The target was a STAS domain-containing protein from a Poribacteria bacterium.

Target sequence: MISSIALGGTYTVKITVCKKEEIVIFRLKGRVISPSTKKILETVEETLTRHASSPRLVFDFREVTRIDGAGLGMLMKIYTKILPCGGKIAVININKHIRNVIVRTRLIAVLKCFKSESDAVAALLQCS

Starting binder sequence: MSVSVKIKIIKDENGLYGVRNIIEIGDKVDESPAFGDFEDEEDVKEFAELLKPILSHHYKKEAANQ

The two are predicted to dock like this:
Amino acid sequence: MISSIALGGTYTVKITVCKKEEIVIFRLKGRVISPSTKKILETVEETLTRHASSPRLVFDFREVTRIDGAGLGMLMKIYTKILPCGGKIAVININKHIRNVIVRTRLIAVLKCFKSESDAVAALLQCS
Amino acid sequence: MSVSVKIKIIKDENGLYGVRNIIEIGDKVDESPAFGDFEDEEDVKEFAELLKPILSHHYKKEAANQ
């Protein structure tokens, strides 16, 4: 079970956007909780307005310290937004706790998880 | 074969909201542990509404491929 965390203070998330071939990689640092999920969604939506066709998105969780239900909801919102366009979403570098949450919630059925960026890139480039 | 997806909203002892996914395929029932830590009931309702059609689509497709 993901615990809700931070009370008070500033919720800071850093987002780095990289492009490899036709794949856009979002490197996340910090806490993927409300309200930081709004900043991530805005960044993704700006990216999608520049890419009209079948977007292929990778979310890198290596430096993510916390994710809660709002964080997973964010990923699901992105999934539903790109699915009609034939888009694909993958997550990489998730720790054991985050992976267990994705499995327990049955979200593994729709969120592709990879051990490494290279595996995710290769899989999404081969995707039809 | 019938497929039913139900999202049950649960409030824990600390007042935080979560969900349990209940998936029925024919006679088989699969229930997830509770998940979430939503402070706001509206947020967990939104999450459940988002989750239900996604899981329903997936499991209907799984059942059709048997």

Every structure and outcome described here came from a structure prediction, and none from a binding measurement.

Round 1 made Y59Q in the binder's helix, where Tyr59 only grazed the target's Arg106. The variant scored level with the starting design, which remained the incumbent. Gln59 kept the same faint contact, although the binder's Ile54 lost touch with the target's Tyr79 and Val110. The aromatic ring was apparently dispensable here.

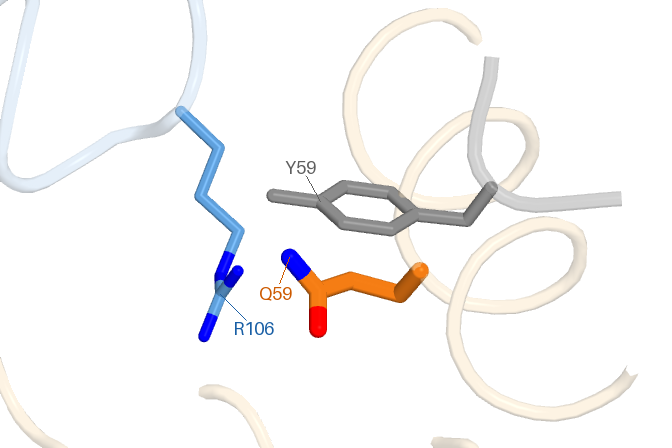
Y59Q beside the target's Arg106, with the old side chain in gray, the new one in orange and target residues in blue. Dashes in these pictures mark polar contacts in a single prediction; some don't hold up in repeat predictions, and the text doesn't count them.

Round 2 combined two helix mutations, E46D and F47H. Glu46 had formed a salt bridge with the target's Lys77, and Phe47 had rested against its Leu72 and Gly73. The pair was predicted to impair binding and was dropped. The binder could no longer be placed reliably. A shorter acid might fall short of the lysine, and a polar ring might suit the nonpolar patch poorly, but the two effects could not be separated.

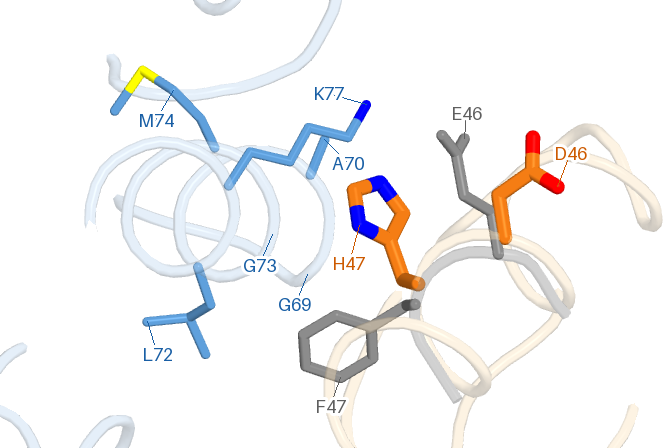
F47H and E46D with the target's Gly69, Ala70, Leu72, Gly73, Met74 and Lys77.

Round 3 paired E31S, in the third strand, with Y59D. Both original residues lay at the fringe of the target's Arg106. The outcome was essentially unchanged, and the incumbent stayed. Ser31 had no lasting contact, and Asp59 remained marginal. The binder shifted, bringing its Ser32 and Pro33 against the target's Thr105, while its Phe35 traded Leu72 and Val101 for Leu107. These gains and losses may have cancelled.

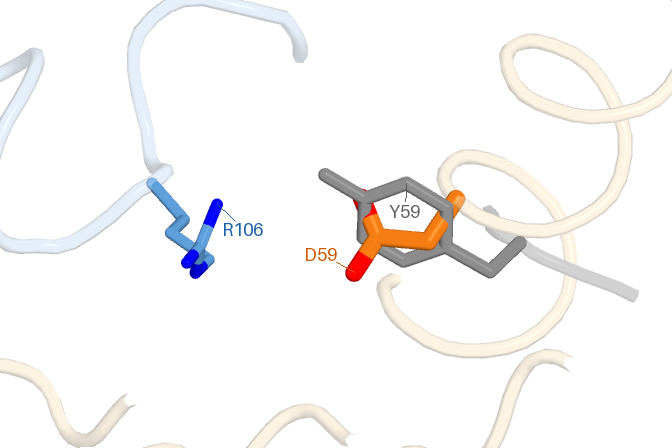
Y59D beside the target's Arg106.

Round 4 brought N21P in the second strand and L51H in the helix. Asn21 had hydrogen bonded to the backbone of the target's Thr105, and Leu51 had leaned on its Leu107. The modelled interface improved greatly, and this design became the incumbent. Pro21 now nestled against Thr105, while His51 contacted Met76, Thr105 and Leu107 and supplied its own hydrogen bond to the Thr105 backbone. The binder's Ser32 and Ala34 also gained hydrogen bonds, to the target's Arg106 and Arg104 respectively. Histidine plausibly suited a site where nonpolar side chains met exposed backbone, though neither mutation was tested alone.

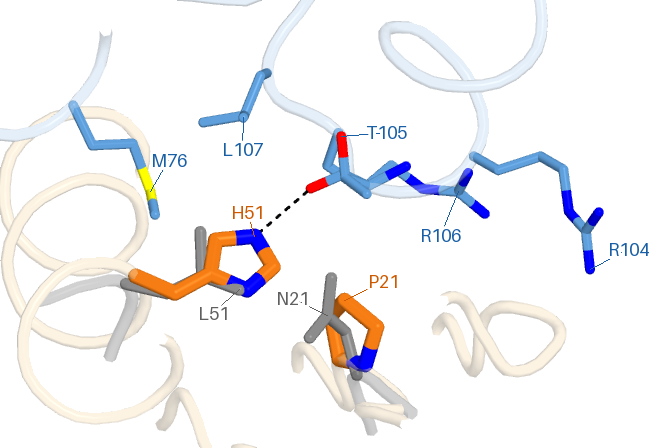
L51H and N21P with the target's Met76, Arg104, Thr105, Arg106 and Leu107.

In round 5, K61R altered a helix residue that had no consistent contact with the target. It made no appreciable difference and was not kept. Arg61 also stayed clear of the interface, as might be expected of a swap that preserved the charge.

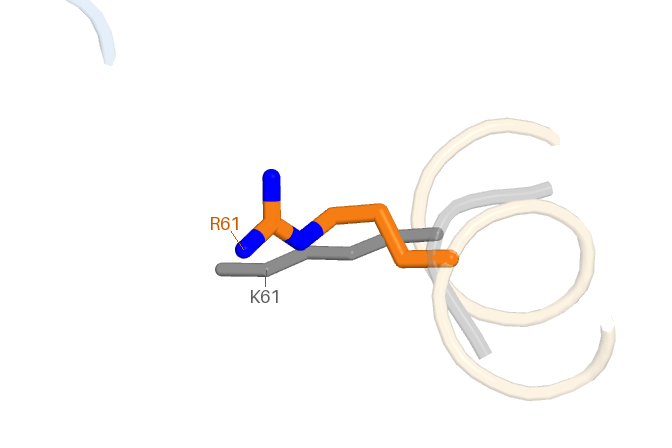
K61R, with no target residue near enough to draw.

Round 6 tried L50Y at a helix position that sat against the target's Gly73, Met76 and Lys77. The variant scored far below the incumbent. No dependable binding mode emerged, suggesting that the close fit between the two helices left too little room for a tyrosine ring.

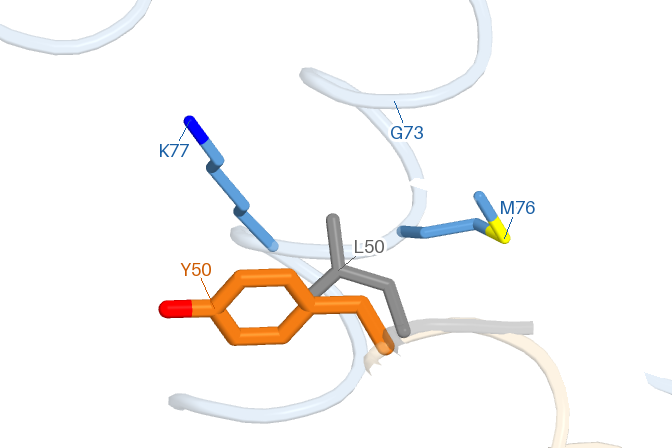
L50Y, laid onto the earlier design's pose, with the target's Gly73, Met76 and Lys77.

Round 7 made E62V near the end of the binder's helix, where Glu62 had not engaged the target. The modelled interface deteriorated. Val62 was no more engaged, yet the binder's Ala34 lost its hydrogen bond to the target's Arg104, and its Phe47 left Gly69. The local contacts offered no explanation.

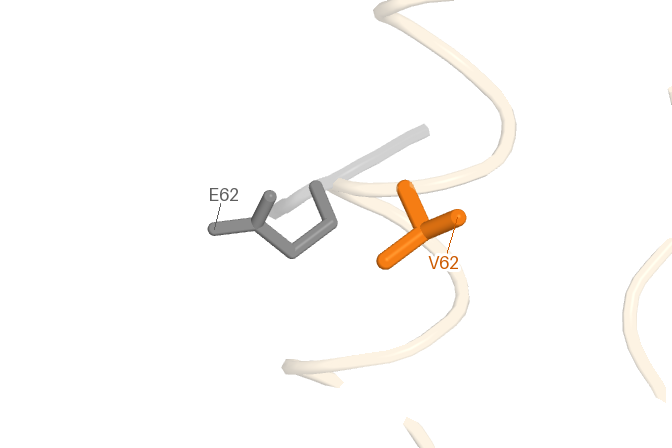
E62V, with no target residue within drawing range.

Round 8 introduced F35M in the binder's loop, where Phe35 covered the target's Gly69, Leu72, Val101 and Thr105. The mutation was predicted to destabilize the complex severely. The binder's position became uncertain, so a flexible hydrophobic chain seemed a poor substitute for the broad, rigid ring.

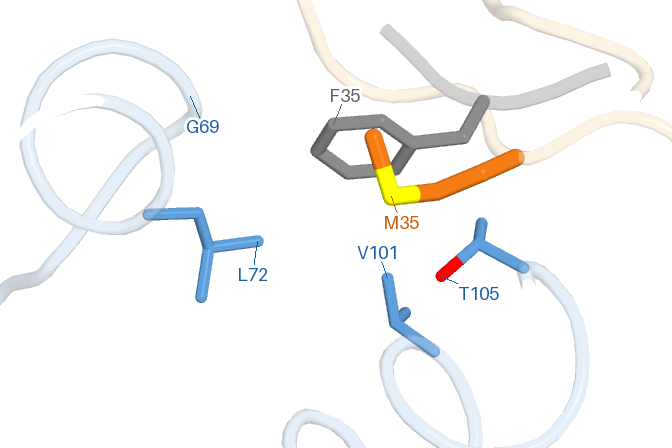
F35M with the target's Gly69, Leu72, Val101 and Thr105.

Round 9 put F35H at the same site, again replacing the phenyl ring over that four-residue patch. This also scored far below the incumbent, and the model again failed to settle on a placement. Histidine was flat and aromatic, but probably too small or too polar for this largely nonpolar surface.

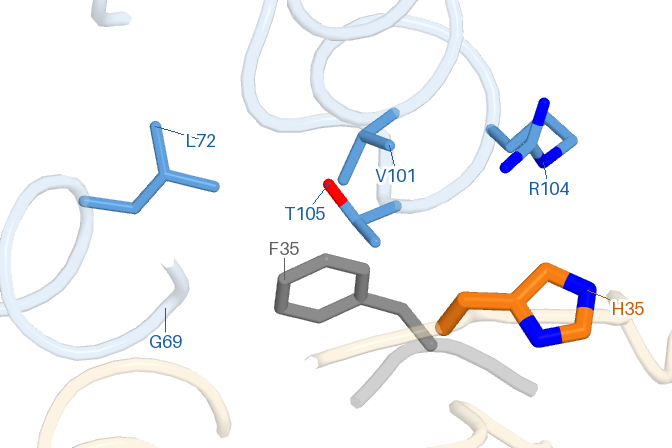
F35H with the target's Gly69, Leu72, Val101, Arg104 and Thr105.

Round 10 reversed a charge with D30K in the third strand, where Asp30 had a salt bridge to the target's Arg106. The change was predicted to impair binding. Lys30 put a positive charge next to the arginine, and the hydrogen bonds from the binder's Ser32 and Ala34 disappeared. A new one from its His58 to Arg106 apparently could not offset an attraction turned into a repulsion.

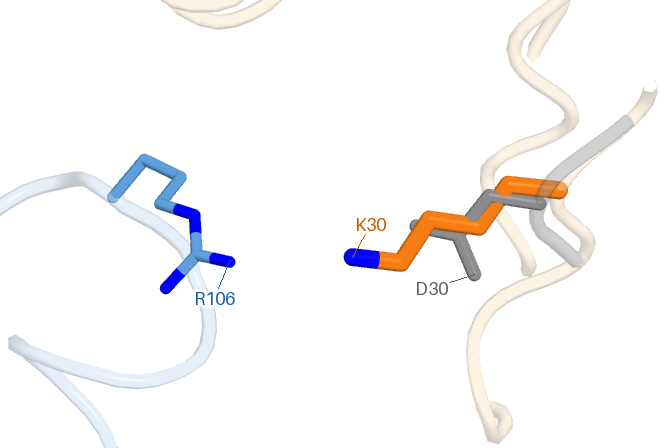
D30K beside the target's Arg106, with the old binder laid onto the new pose.

Round 11 combined D37T in the loop with H57R in the helix. Asp37 had formed a salt bridge with the target's Arg66, and His57 had touched its Leu83. The modelled interface deteriorated sharply. Thr37 merely brushed the target's Asp68 and Gly69, Arg57 found no stable partner, and the binder's Ser32 and Ala34 lost their hydrogen bonds. The missing salt bridge was a plausible cause, since the Leu83 contact had also lapsed in round 5 without penalty, but neither mutation was isolated.

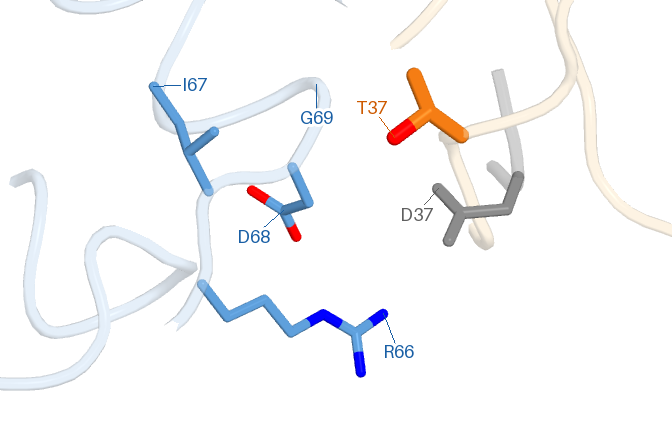
D37T with the target's Arg66, Ile67, Asp68 and Gly69.

Round 12 made P33E in the loop, where Pro33 was only in slight contact with the target's Arg104. The variant scored above the incumbent and replaced it. Glu33 was just as loosely associated with Arg104, so direct contacts did not account for the gain. A negative charge near the arginine, or a less constrained backbone, may have helped.

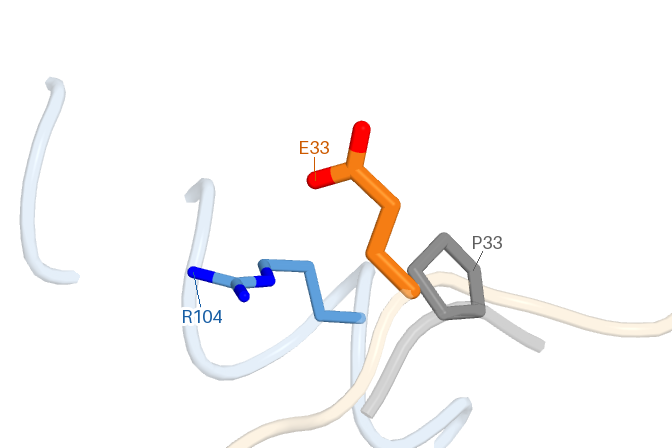
P33E beside the target's Arg104.

Round 13 tested H58I in the helix, where His58 lay against the target's Ala109 and Val110. It was predicted to destabilize the complex substantially. Ile58 kept both contacts, and the binder's Tyr59 and Glu62 gained polar interactions with the target's Arg106. However, its Ile23 and Asp30 let go of that arginine, and its Pro21 left Thr105. The branched side chain may have favored an arrangement that pulled the strands and the target loop apart.

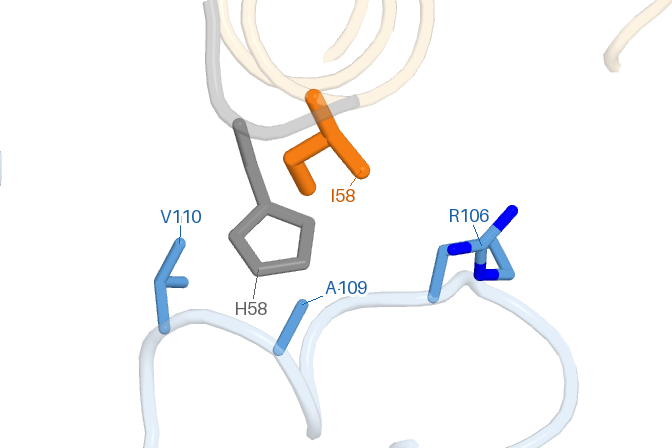
H58I with the target's Arg106, Ala109 and Val110.

Round 14 made Y59I, replacing a tyrosine that skimmed the target's Arg106 and Ala109. The result fell far below the incumbent. Ile59 pressed more firmly on Arg106, but the binder's Pro21, Ile23 and Ala34 lost their holds on the target's Thr105, Arg106 and Arg104 respectively. Since glutamine and aspartate had been tolerated here in the starting design, the likelier problem was a branched hydrophobe disturbing the arginine's other contacts.

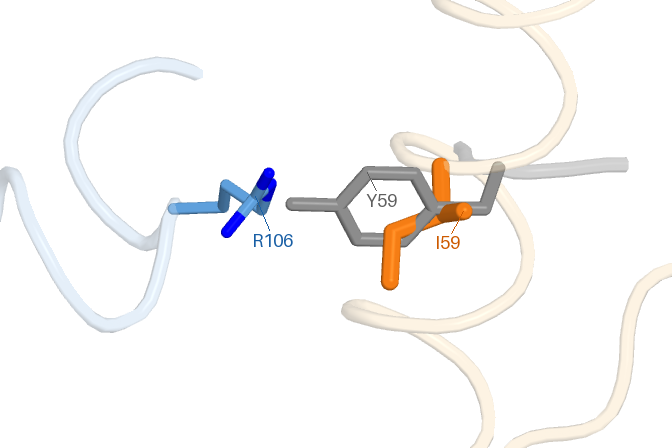
Y59I beside the target's Arg106, with the old binder laid onto the new pose.

Round 15 tried F35I, with Phe35 still spanning the target's Gly69, Leu72, Val101 and Thr105. The mutation was predicted to impair binding severely. Ile35 reached only Thr105, and the binder shifted, losing the contacts of its Pro21 and Ile23 and the Asp30 salt bridge. Together with methionine and histidine, this suggested that the site needed both the breadth and the nonpolar character of phenylalanine.

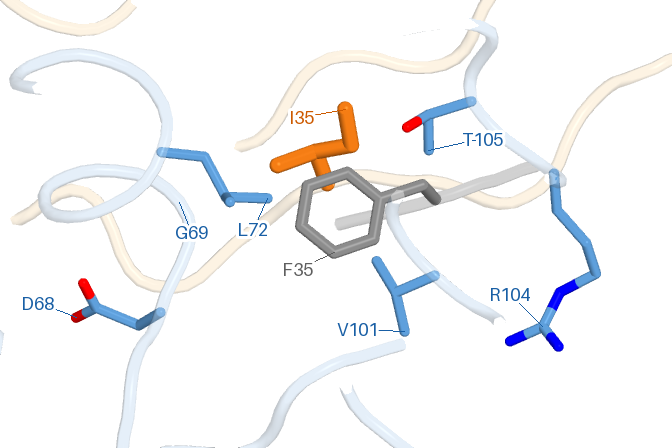
F35I with the target's Asp68, Gly69, Leu72, Val101, Arg104 and Thr105.

Round 16 made G36L at the adjacent loop position, where glycine had no persistent target contact. The variant scored far above the incumbent and took its place. Leu36 lay against the target's Gly69 and formed a hydrogen bond with it, backbone to backbone. The binder's Glu33 took over from Ala34 in hydrogen bonding to the target's Arg104, Ala34 settled against Arg104 and Thr105, and Phe35 withdrew from its patch. Replacing the flexible glycine probably favored a loop shape that fitted the exposed backbone at Gly69.

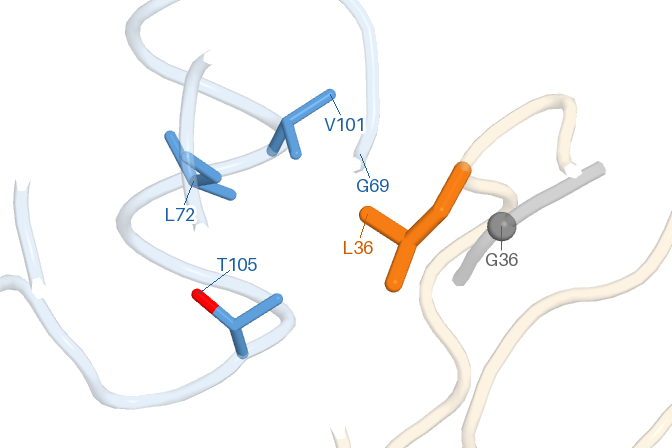
G36L with the target's Gly69, Leu72, Val101 and Thr105.

Round 17 paired E33R with L50N. The backbone of Glu33 had hydrogen bonded to the target's Arg104, and Leu50 had rested on its Met76 and Lys77. The modelled interface deteriorated badly, and the pair was dropped. Arg33 brought like charges together at Arg104, while Asn50 hardly reached the target helix. The binder's Phe35 returned to its patch, but Leu36 lost its hydrogen bond to the target's Gly69. Either charge repulsion or lost hydrophobic packing could have been responsible.

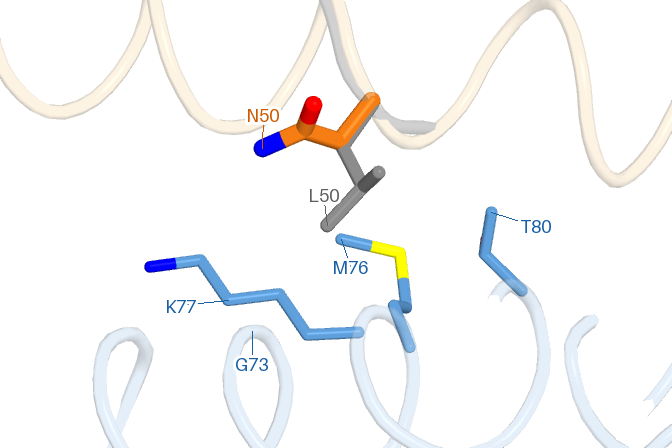
L50N with the target's Gly73, Met76, Lys77 and Thr80.

The best design was that of round 16, carrying N21P, P33E, G36L and L51H. It scored far above the start, with a confidently predicted interface.

Final binder sequence: MSVSVKIKIIKDENGLYGVRPIIEIGDKVDESEAFLDFEDEEDVKEFAELHKPILSHHYKKEAANQ

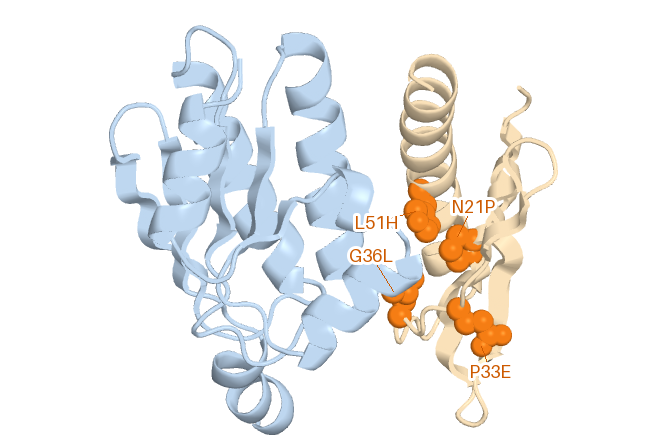
The final complex, with the target in pale blue, the binder in pale orange and the side chains that differ from the start as orange spheres.

Overall, the predictions favored a binder helix that laid nonpolar side chains along the target's surface from Gly69 to Tyr79, using Phe47, Leu50 and Ile54. Position 50 appeared to need a medium-sized hydrophobe, and tyrosine fared very poorly there. Histidine was favored over isoleucine at position 58, against the target's Ala109 and Val110. The binder's His51, introduced together with Pro21, combined packing with a hydrogen bond to the target's Thr105 backbone.

In the binder's loop, the predictions favored leucine over glycine at position 36, facing the target's Gly69. Phenylalanine was preferred to every alternative tried at position 35, although those comparisons all preceded the rearrangement that took it off the target.

Around the target's arginines, the models favored acidic residues: Asp30 for Arg106, Glu33 near Arg104 and, less certainly, Asp37 for Arg66. The changes to avoid were positive charges facing these arginines and branched hydrophobes at binder positions 58 and 59, which came with a weaker predicted grip of the strands on the target's Thr105 and Arg106.